# An antibody Fv against a PaaI family thioesterase

The target is a PaaI family thioesterase from Pseudomonadota: MTKAEKLAHINTLLPPCLQVLNTKVLDFDNEALTCELAFDVSEQFCHSVNVVQGGNVTVMLDAAMSHAAFVTADDIAGLPSLEIKVSFLEPTLAGPVKARGRVVKMGRSTAFLEGTLINGEGKVSARSTATAKVVRRERGVYAA

The starting binder is an antibody Fv: VH: QVQLQESGPGLVKPSQTLSLTCSFSGFSESVSDMAAGWIRQPSGKGLEWLAYIEEDGEKYYNPSLKSRLTISKDTSKNQVSLKITSVTAADTAVYFCARIRRFSFDYWGQGTLVTVSS VL: DIQMTQSTSSLSASVGDRVTITCRASQRVGRFLAWYQQKPGKAVKLLIYYPSKLESGVPSRFSGSGSGTDYTLTISSLQQEDFATYFCQQSFYSSWTFGQGTKLEIK

Modelled complex:
Amino acid sequence: MTKAEKLAHINTLLPPCLQVLNTKVLDFDNEALTCELAFDVSEQFCHSVNVVQGGNVTVMLDAAMSHAAFVTADDIAGLPSLEIKVSFLEPTLAGPVKARGRVVKMGRSTAFLEGTLINGEGKVSARSTATAKVVRRERGVYAA
Amino acid sequence: QVQLQESGPGLVKPSQTLSLTCSFSGFSESVSDMAAGWIRQPSGKGLEWLAYIEEDGEKYYNPSLKSRLTISKDTSKNQVSLKITSVTAADTAVYFCARIRRFSFDYWGQGTLVTVSS
Amino acid sequence: DIQMTQSTSSLSASVGDRVTITCRASQRVGRFLAWYQQKPGKAVKLLIYYPSKLESGVPSRFSGSGSGTDYTLTISSLQQEDFATYFCQQSFYSSWTFGQGTKLEIK
């Protein structure tokens, strides 16, 4: 598959939890092991005055980190999280949001991941790290 | 009062490297805390995005030009720069720099004309 | 790449008229949409971001609407100073693209 075909394929298969965030996978880089996502977050995900609740911020970072891993190999069937740590740096507001994910290290059974969230003001509003178990099968989540 | 000022060579010969700088003055934040980008407009034509650099230094380029473009920040001079290698007559345009807020270009410079001619 | 289409390249109207300029994205861009005004000899100005939000200092006669792929810029009562070229622009994808522009001419 070309990159454009792979992006289109992935975007037709996003799980319900990402659909409610109006998520789109925008790009990936198999050399840098990165993936870029955009979201349009409704006010229903806020805890006060248009500020997105921290758990919902974490969903977006987890999506970016996990998709960086999923796009690096066709045999990844799951990435159950072992640990996610989030540093909240600025408020994330409802509306447009972007995120980047990166694979720091892909081991045989464990992945080390990083995430960065860009809020509606264009500021880095959160950063994350994660470790995940790598479940492999002949056909991964986004295999054609 | 806030200002963005483009600076460029005016005239560049084909095959050379075009170097542009954008100086920021009067802003409450430095370029180290800003996102910014470059846009060009050939005479009588529309606007074409070239590149942008985010607050944290992540860089994005127009894919049709990516191999020829380099964007960077110089925090000591409070500047954002763009280089375009191997220029041709097709690179003749007015070049604008702009600050980015809310995924939009919210302050623009006046532009600087660059002509590529032998 | 995402194409941004402003189907009308030139539009004529009189002072006081309600004017609508349209923009269509070839794919969904959601709320990652902005409108700009370019006047000869002047810096380009941001008018509208997040298709309906008015930039600070922009007159309230300007408004924007739309979502998904179809967007409009509206000037509710055209003023002499509104003679300009108007561009839409998407920032949803990593490649940011502009519409080709709509020139507004005042009779």
């Amino acid at each position: 598959m070309t990159k454009a075909e792979k992006l289109a394929h992935i975007n037709t298969l996003l799980p319900p939890c990402l659909q409610v965030l109006n998520t789109k996978v925008l790009d990936f880089d198999n050399e840098a092991l990165t993936c870029e996502l955009a979201f349009d977050v409704s006010e229903q995900f806020c805890h006060s005055v248009n500020v997105v609740q921290g758990g919902n911020v974490t969903v977006m970072l987890d999506a970016a980190m996990s998709h960086a891993a999923f796009v690096t190999a066709d045999d990844i069937a799951g990435l159950p999280s072992l640990e996610i740590k989030v540093s909240f740096l600025e408020p994330t507001l409802a509306g447009p949001v972007k995120a980047r994910g990166r694979v720091v290290k892909m081991g045989r059974s464990t992945a080390f991941l990083e995430g960065t969230l860009i809020n509606g003001e264009g500021k880095v509003s959160a950063r994350s790290t994660a470790t995940a178990k790598v479940v492999r099968r002949e056909r991964g989540v986004y295999a054609a | 009062q806030v200002q963005l000022q483009e600076s460029g060579p005016g005239l560049v010969k084909p095959s050379q490297t075009l170097s542009l700088t954008c100086s920021f003055s009067g802003f409450s934040e430095s370029v180290s805390d800003m996102a910014a980008g470059w846009i060009r407009q050939p005479s009588g034509k529309g606007l074409e995005w070239l590149a942008y650099i985010e607050e944290d230094g992540e860089k994005y380029y127009n894919p049709s030009l990516k191999s020829r473009l380099t964007i960077s920040k110089d925090t000591s001079k409070n500047q954002v720069s763009l280089k375009i290698t191997s220029v041709t007559a097709a690179d003749t345009a007015v070049y604008f720099c702009a600050r980015i807020r809310r995924f939009s270009f919210d302050y623009w410079g006046q532009g600087t004309l660059v002509t590529v001619s032998s | 790449d995402i194409q941004m289409t402003q189907s009308t390249s030139s539009l004529s109207a009189s002072v006081g008229d309600r004017v609508t300029i349209t923009c269509r994205a070839s794919q969904r861009v959601g709320r990652f949409l902005a409108w700009y005004q370019q006047k000869p000899g002047k810096a380009v100005k941001l008018l509208i971001y997040y298709p309906s939000k008015l930039e600070s200092g922009v007159p309230s006669r300007f408004s924007g609407s739309g979502s998904g792929t179809d967007y409009t810029l509206t000037i509710s009562s055209l003023q002499q100073e509104d003679f300009a070229t108007y561009f839409c622009q998407q920032s949803f994808y990593s490649s940011w693209t502009f519409g080709q522009g709509t020139k507004l001419e005042i009779k």

The site spans several target strands and their adjoining loops. The light chain faces target Lys24, Leu26, Ala38 and Asp40, the heavy chain faces target Glu36, Arg100 and the loop from Asn119 to Val124, and both reach target Pro96 and Lys98. Numbering runs sequentially along each chain and follows no antibody scheme. All structures and outcomes here are model predictions, not experimental measurements.

## The light-chain loops

The first design combines light-chain S91F and F92E in CDR-L3. Both original residues hydrogen-bond through their backbones to target Lys98, and light-chain Phe92 also lies against target Lys24, Leu26 and Ala38. The pair is predicted to be strongly deleterious and is dropped. No reliable binding arrangement emerges. A carboxylate probably suits the nonpolar patch poorly, and a ring at position 91 may crowd the loop, but the effects cannot be separated.

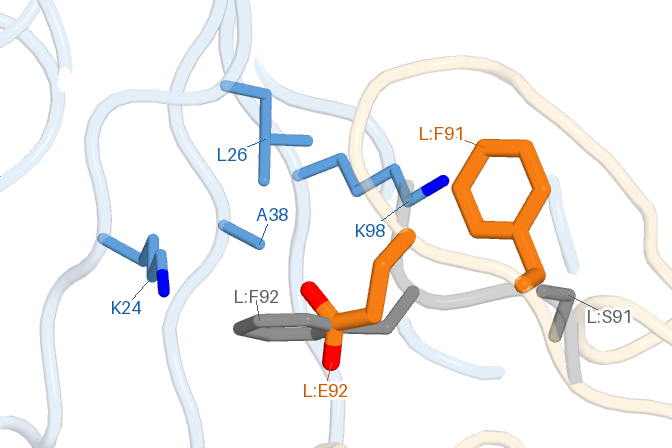
Light-chain S91F and F92E are laid onto the earlier pose near target Lys24, Leu26, Ala38 and Lys98, with old side chains gray, new ones orange and target residues blue. In every panel, a dashed line is a polar contact in that particular model; the discussion ignores those that don't recur across predictions.

Light-chain Y50V changes a CDR-L2 tyrosine that rests on target Pro96 and hydrogen-bonds to the backbone of target Gly120. It is predicted to be severely damaging, so the starting design stays. The Fv cannot be placed with confidence. Valine lacks both the ring and the hydroxyl, and is probably too short to cover the proline.

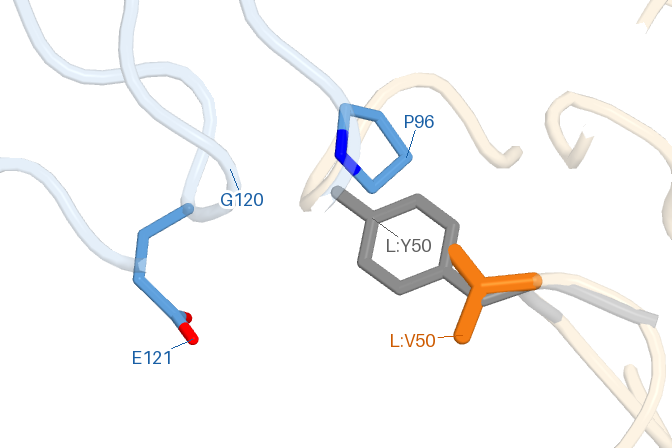
Light-chain Y50V is overlaid on the earlier pose beside target Pro96, Gly120 and Glu121.

The next design pairs light-chain R31T and S94T. Light-chain Arg31 sits against target Asp40 and Pro96, while light-chain Ser94 only grazes target Asp27 and Glu36. The combination is predicted to be beneficial and becomes the best design so far. Light-chain Thr31 keeps both contacts and adds a hydrogen bond to target Asp40, and light-chain Thr94 settles against target Glu36. Either closer fit could explain the gain, which comes even though heavy-chain Glu58 now lies near the like charge of target Glu36.

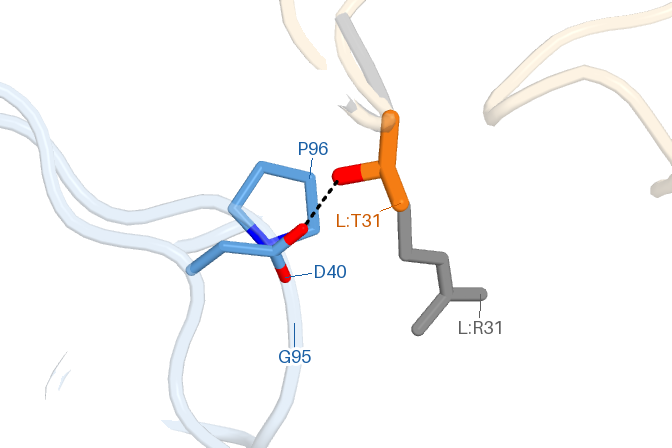
Light-chain R31T is shown with target Asp40, Gly95 and Pro96.

## The strand around target Lys98

Heavy-chain D56P and F103G alter CDR-H2 and CDR-H3 together. Heavy-chain Asp56 forms a salt bridge with target Arg100 and touches target Val124, while heavy-chain Phe103 covers target Pro96, Lys98 and Ile118 through Gly120. This design is predicted to be highly deleterious and is set aside, with no dependable model of its complex. Glycine removes a broad packing surface, and proline removes a charge and constrains the backbone, so either may be responsible.

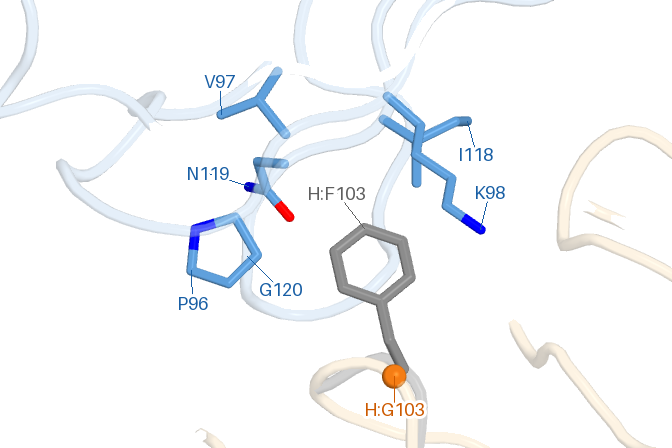
Heavy-chain F103G is placed on the earlier pose among target Pro96 to Lys98 and Ile118 to Gly120.

Another design combines light-chain F32L and F92E. Light-chain Phe32 contacts target Ala38, Pro96 and Lys98, next to the patch under light-chain Phe92. Against the best design so far, the pair is predicted to be severely damaging and is not kept. Its position on the target is uncertain. Both designs containing F92E fare badly, which casts suspicion on the glutamate, although neither tests it alone.

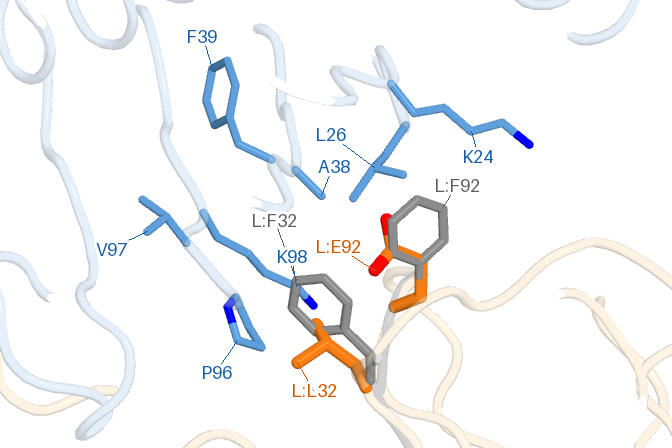
Light-chain F32L and F92E are superimposed on the earlier pose near target Lys24, Leu26, Ala38, Pro96 and Lys98.

## The heavy chain and the loop around target Gly122

Heavy-chain D33R reverses the charge of a CDR-H1 residue whose backbone hydrogen-bonds to target Lys123. The substitution is predicted to be advantageous and joins the two threonines in the best design so far. The arginine forms a salt bridge with target Glu90, though it also approaches the positive Lys123. Heavy-chain Ala35 now touches target Gly122, heavy-chain Glu55 makes a backbone hydrogen bond with that glycine, and heavy-chain Arg101 takes over from its neighbor Arg102 in pairing with target Glu121. The gain may owe as much to this resettling as to the arginine's own salt bridge.

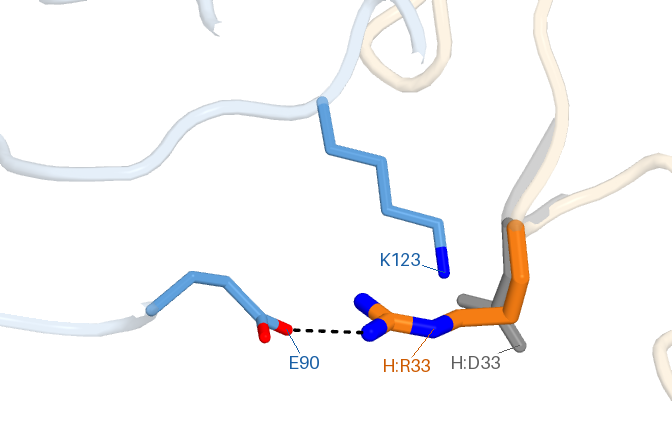
Heavy-chain D33R is shown with target Glu90 and Lys123.

Heavy-chain A35H enlarges the residue resting against target Gly122. It is predicted to be strongly deleterious, and alanine stays. The histidine hydrogen-bonds to the glycine's backbone, but heavy-chain Glu55 loses contacts with target Gly122, Lys123 and Val124. The larger side chain probably displaces the loop, so a new hydrogen bond can cost more nearby than it earns.

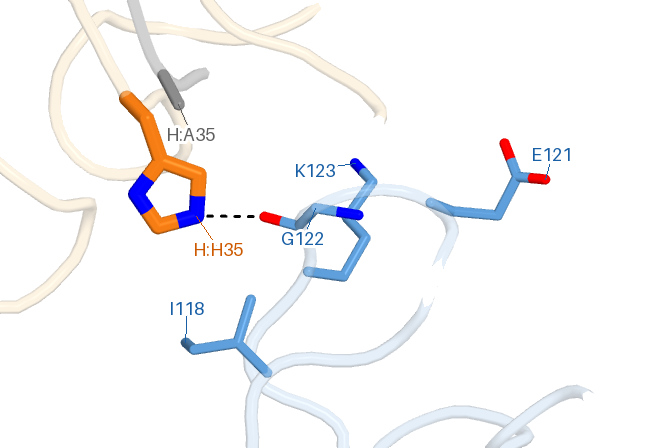
Heavy-chain A35H appears beside target Ile118, Glu121, Gly122 and Lys123.

In CDR-H3, heavy-chain I100R replaces an isoleucine that only brushes target Gly120 and Glu121. The change is predicted to be damaging and is discarded. The arginine itself makes little contact, skimming target Ile118 and Gly122. Heavy-chain Ala35 and Glu55 lose their contacts with that glycine, and heavy-chain Glu54 loses its salt bridge with target Arg100, which suggests an indirect cost through shifted neighbors.

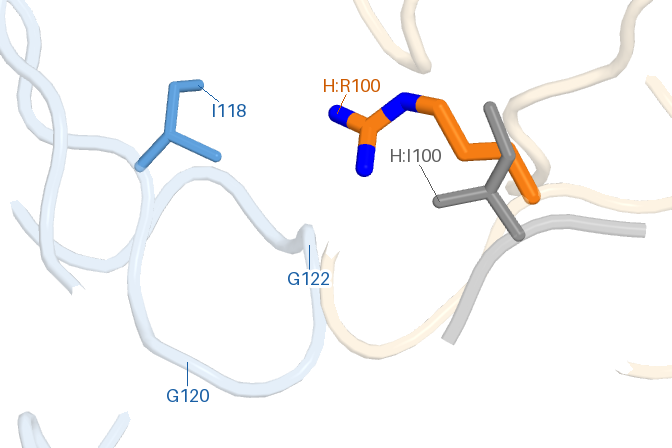
Heavy-chain I100R is drawn with target Ile118, Gly120 and Gly122.

## Contacts near target Glu36 and Gly122

Heavy-chain E58Q changes a CDR-H2 glutamate that lies against target Arg100 and close to target Glu36. It is predicted to be beneficial and is carried into the best design so far. Glutamine keeps the contact with the arginine. Because it has nearly the shape of glutamate but no charge, relief of repulsion from target Glu36 is the likely reason.

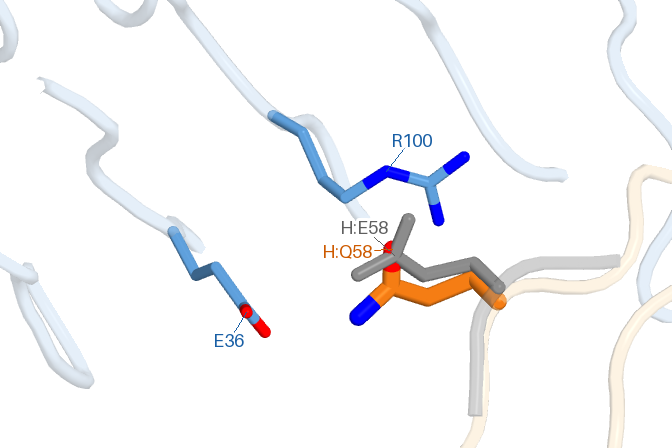
Heavy-chain E58Q is shown with target Glu36 and Arg100.

Heavy-chain A35L returns to the alanine touching target Gly122, this time with a nonpolar replacement. Leucine is predicted to be highly damaging and is not adopted. It still meets the glycine, but heavy-chain Glu55 loses its backbone bond there and its contact with target Lys123, while heavy-chain Asp56 parts from target Val124. Since histidine and leucine both disturb this region, size seems to matter more than polarity.

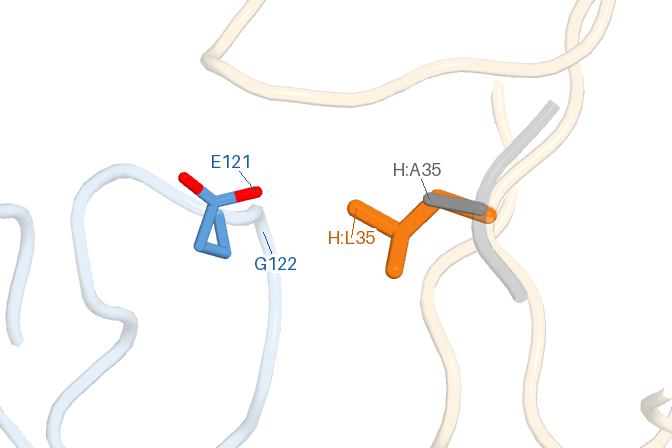
Heavy-chain A35L appears next to target Glu121 and Gly122.

Heavy-chain Q58E and light-chain T94S restore two starting residues. The glutamine contacts target Arg100, and the threonine now touches target Leu26 and Glu36. Reverting both is predicted to be strongly deleterious, so glutamine and threonine remain. Glutamate still meets target Arg100, but serine scarcely reaches the target, and heavy-chain contacts with target Gly120 and Gly122 are lost. The returning charge and the missing methyl group may both contribute.

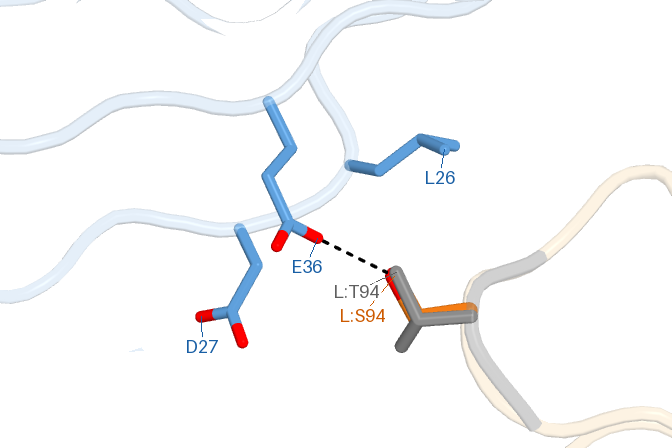
Light-chain T94S is drawn with target Leu26, Asp27 and Glu36.

## CDR-L1 beside target Asp40

Light-chain T31Y and F32W enlarge adjacent residues. The threonine hydrogen-bonds to target Asp40 through both side chain and backbone and touches target Pro96, while the phenylalanine lies on target Phe39, Pro96 and Lys98. The design is predicted to be severely damaging and goes no further. Tyrosine retains only the proline contact, although tryptophan packs broadly and makes its own hydrogen bond to target Asp40. Heavy-chain contacts with target Gly122 are lost, so the added bulk may shift the whole Fv.

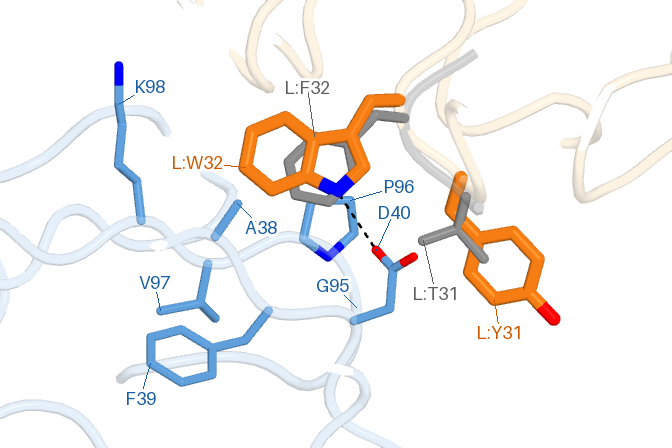
Light-chain T31Y and F32W are shown with target Ala38 to Asp40 and Gly95 to Lys98.

## The heavy chain near target Val124

Heavy-chain E55Y replaces a glutamate that lies along target Lys123 and hydrogen-bonds to the backbones of target Gly122 and Val124. The substitution is predicted to be highly deleterious, leaving the best design so far unchanged. Tyrosine merely rests on target Val124, and heavy-chain Ala35 loses touch with target Gly122. The ring apparently cannot reproduce the polar contacts that hold this loop.

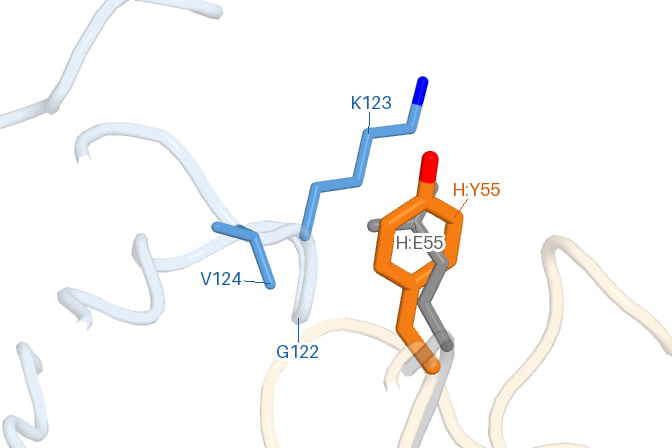
Heavy-chain E55Y appears with target Gly122, Lys123 and Val124.

Heavy-chain D56A and R101S replace residues that form salt bridges with target Arg100 and Glu121, respectively. Together they are predicted to be neutral, and the best design so far is retained. Alanine makes only a glancing contact with target Val124, while serine hydrogen-bonds to target Glu121. These salt bridges may be dispensable, though opposing effects could cancel. The result also hints that the earlier D56P and F103G design suffers from the proline or the missing ring more than from losing aspartate.

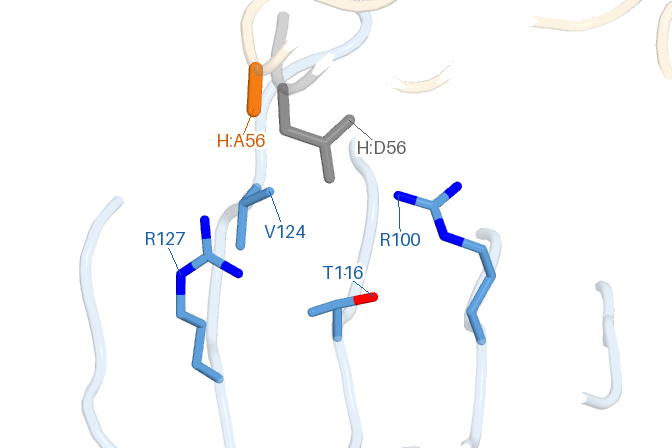
Heavy-chain D56A is shown with target Arg100, Thr116, Val124 and Arg127.

## The whole interface

The best design overall carries light-chain R31T and S94T with heavy-chain D33R and E58Q. Relative to the start, this set is predicted to be strongly advantageous.

Its sequence is: VH: QVQLQESGPGLVKPSQTLSLTCSFSGFSESVSRMAAGWIRQPSGKGLEWLAYIEEDGQKYYNPSLKSRLTISKDTSKNQVSLKITSVTAADTAVYFCARIRRFSFDYWGQGTLVTVSS VL: DIQMTQSTSSLSASVGDRVTITCRASQRVGTFLAWYQQKPGKAVKLLIYYPSKLESGVPSRFSGSGSGTDYTLTISSLQQEDFATYFCQQSFYTSWTFGQGTKLEIK

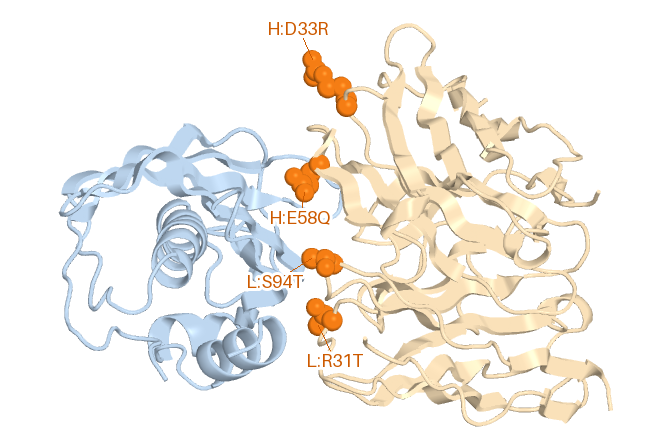
The final complex shows the target in pale blue and the binder in pale orange, with side chains that differ from the start as orange spheres.

The predictions favor aromatic side chains over the target's Leu26, Ala38, Pro96 and Lys98, supplied by light-chain Phe32, Tyr50, Phe92 and Tyr93 and heavy-chain Phe103. Of these, only Tyr50 is tested alone, and Tyr93 is never varied. The CDR-L3 backbone adds hydrogen bonds to target Lys98, and compact threonines at light-chain positions 31 and 94 are favored as a pair beside target Asp40 and Glu36.

On the heavy chain, the predictions favor a small Ala35 and a hydrogen-bonding Glu55 against the target's Gly122 loop, with an uncharged Gln58 near target Glu36. They also prefer arginine to aspartate at heavy-chain position 33, although its salt bridge to target Glu90 is not among the final design's main contacts.

They disfavor bulk at heavy-chain position 35, tyrosine at 55, negative charge at 58 and arginine at 100, as well as designs that strip out the central rings or enlarge light-chain positions 31 and 32 together. Above all, they favor keeping the close fit to the target's Gly122 loop over adding a contact that disturbs it.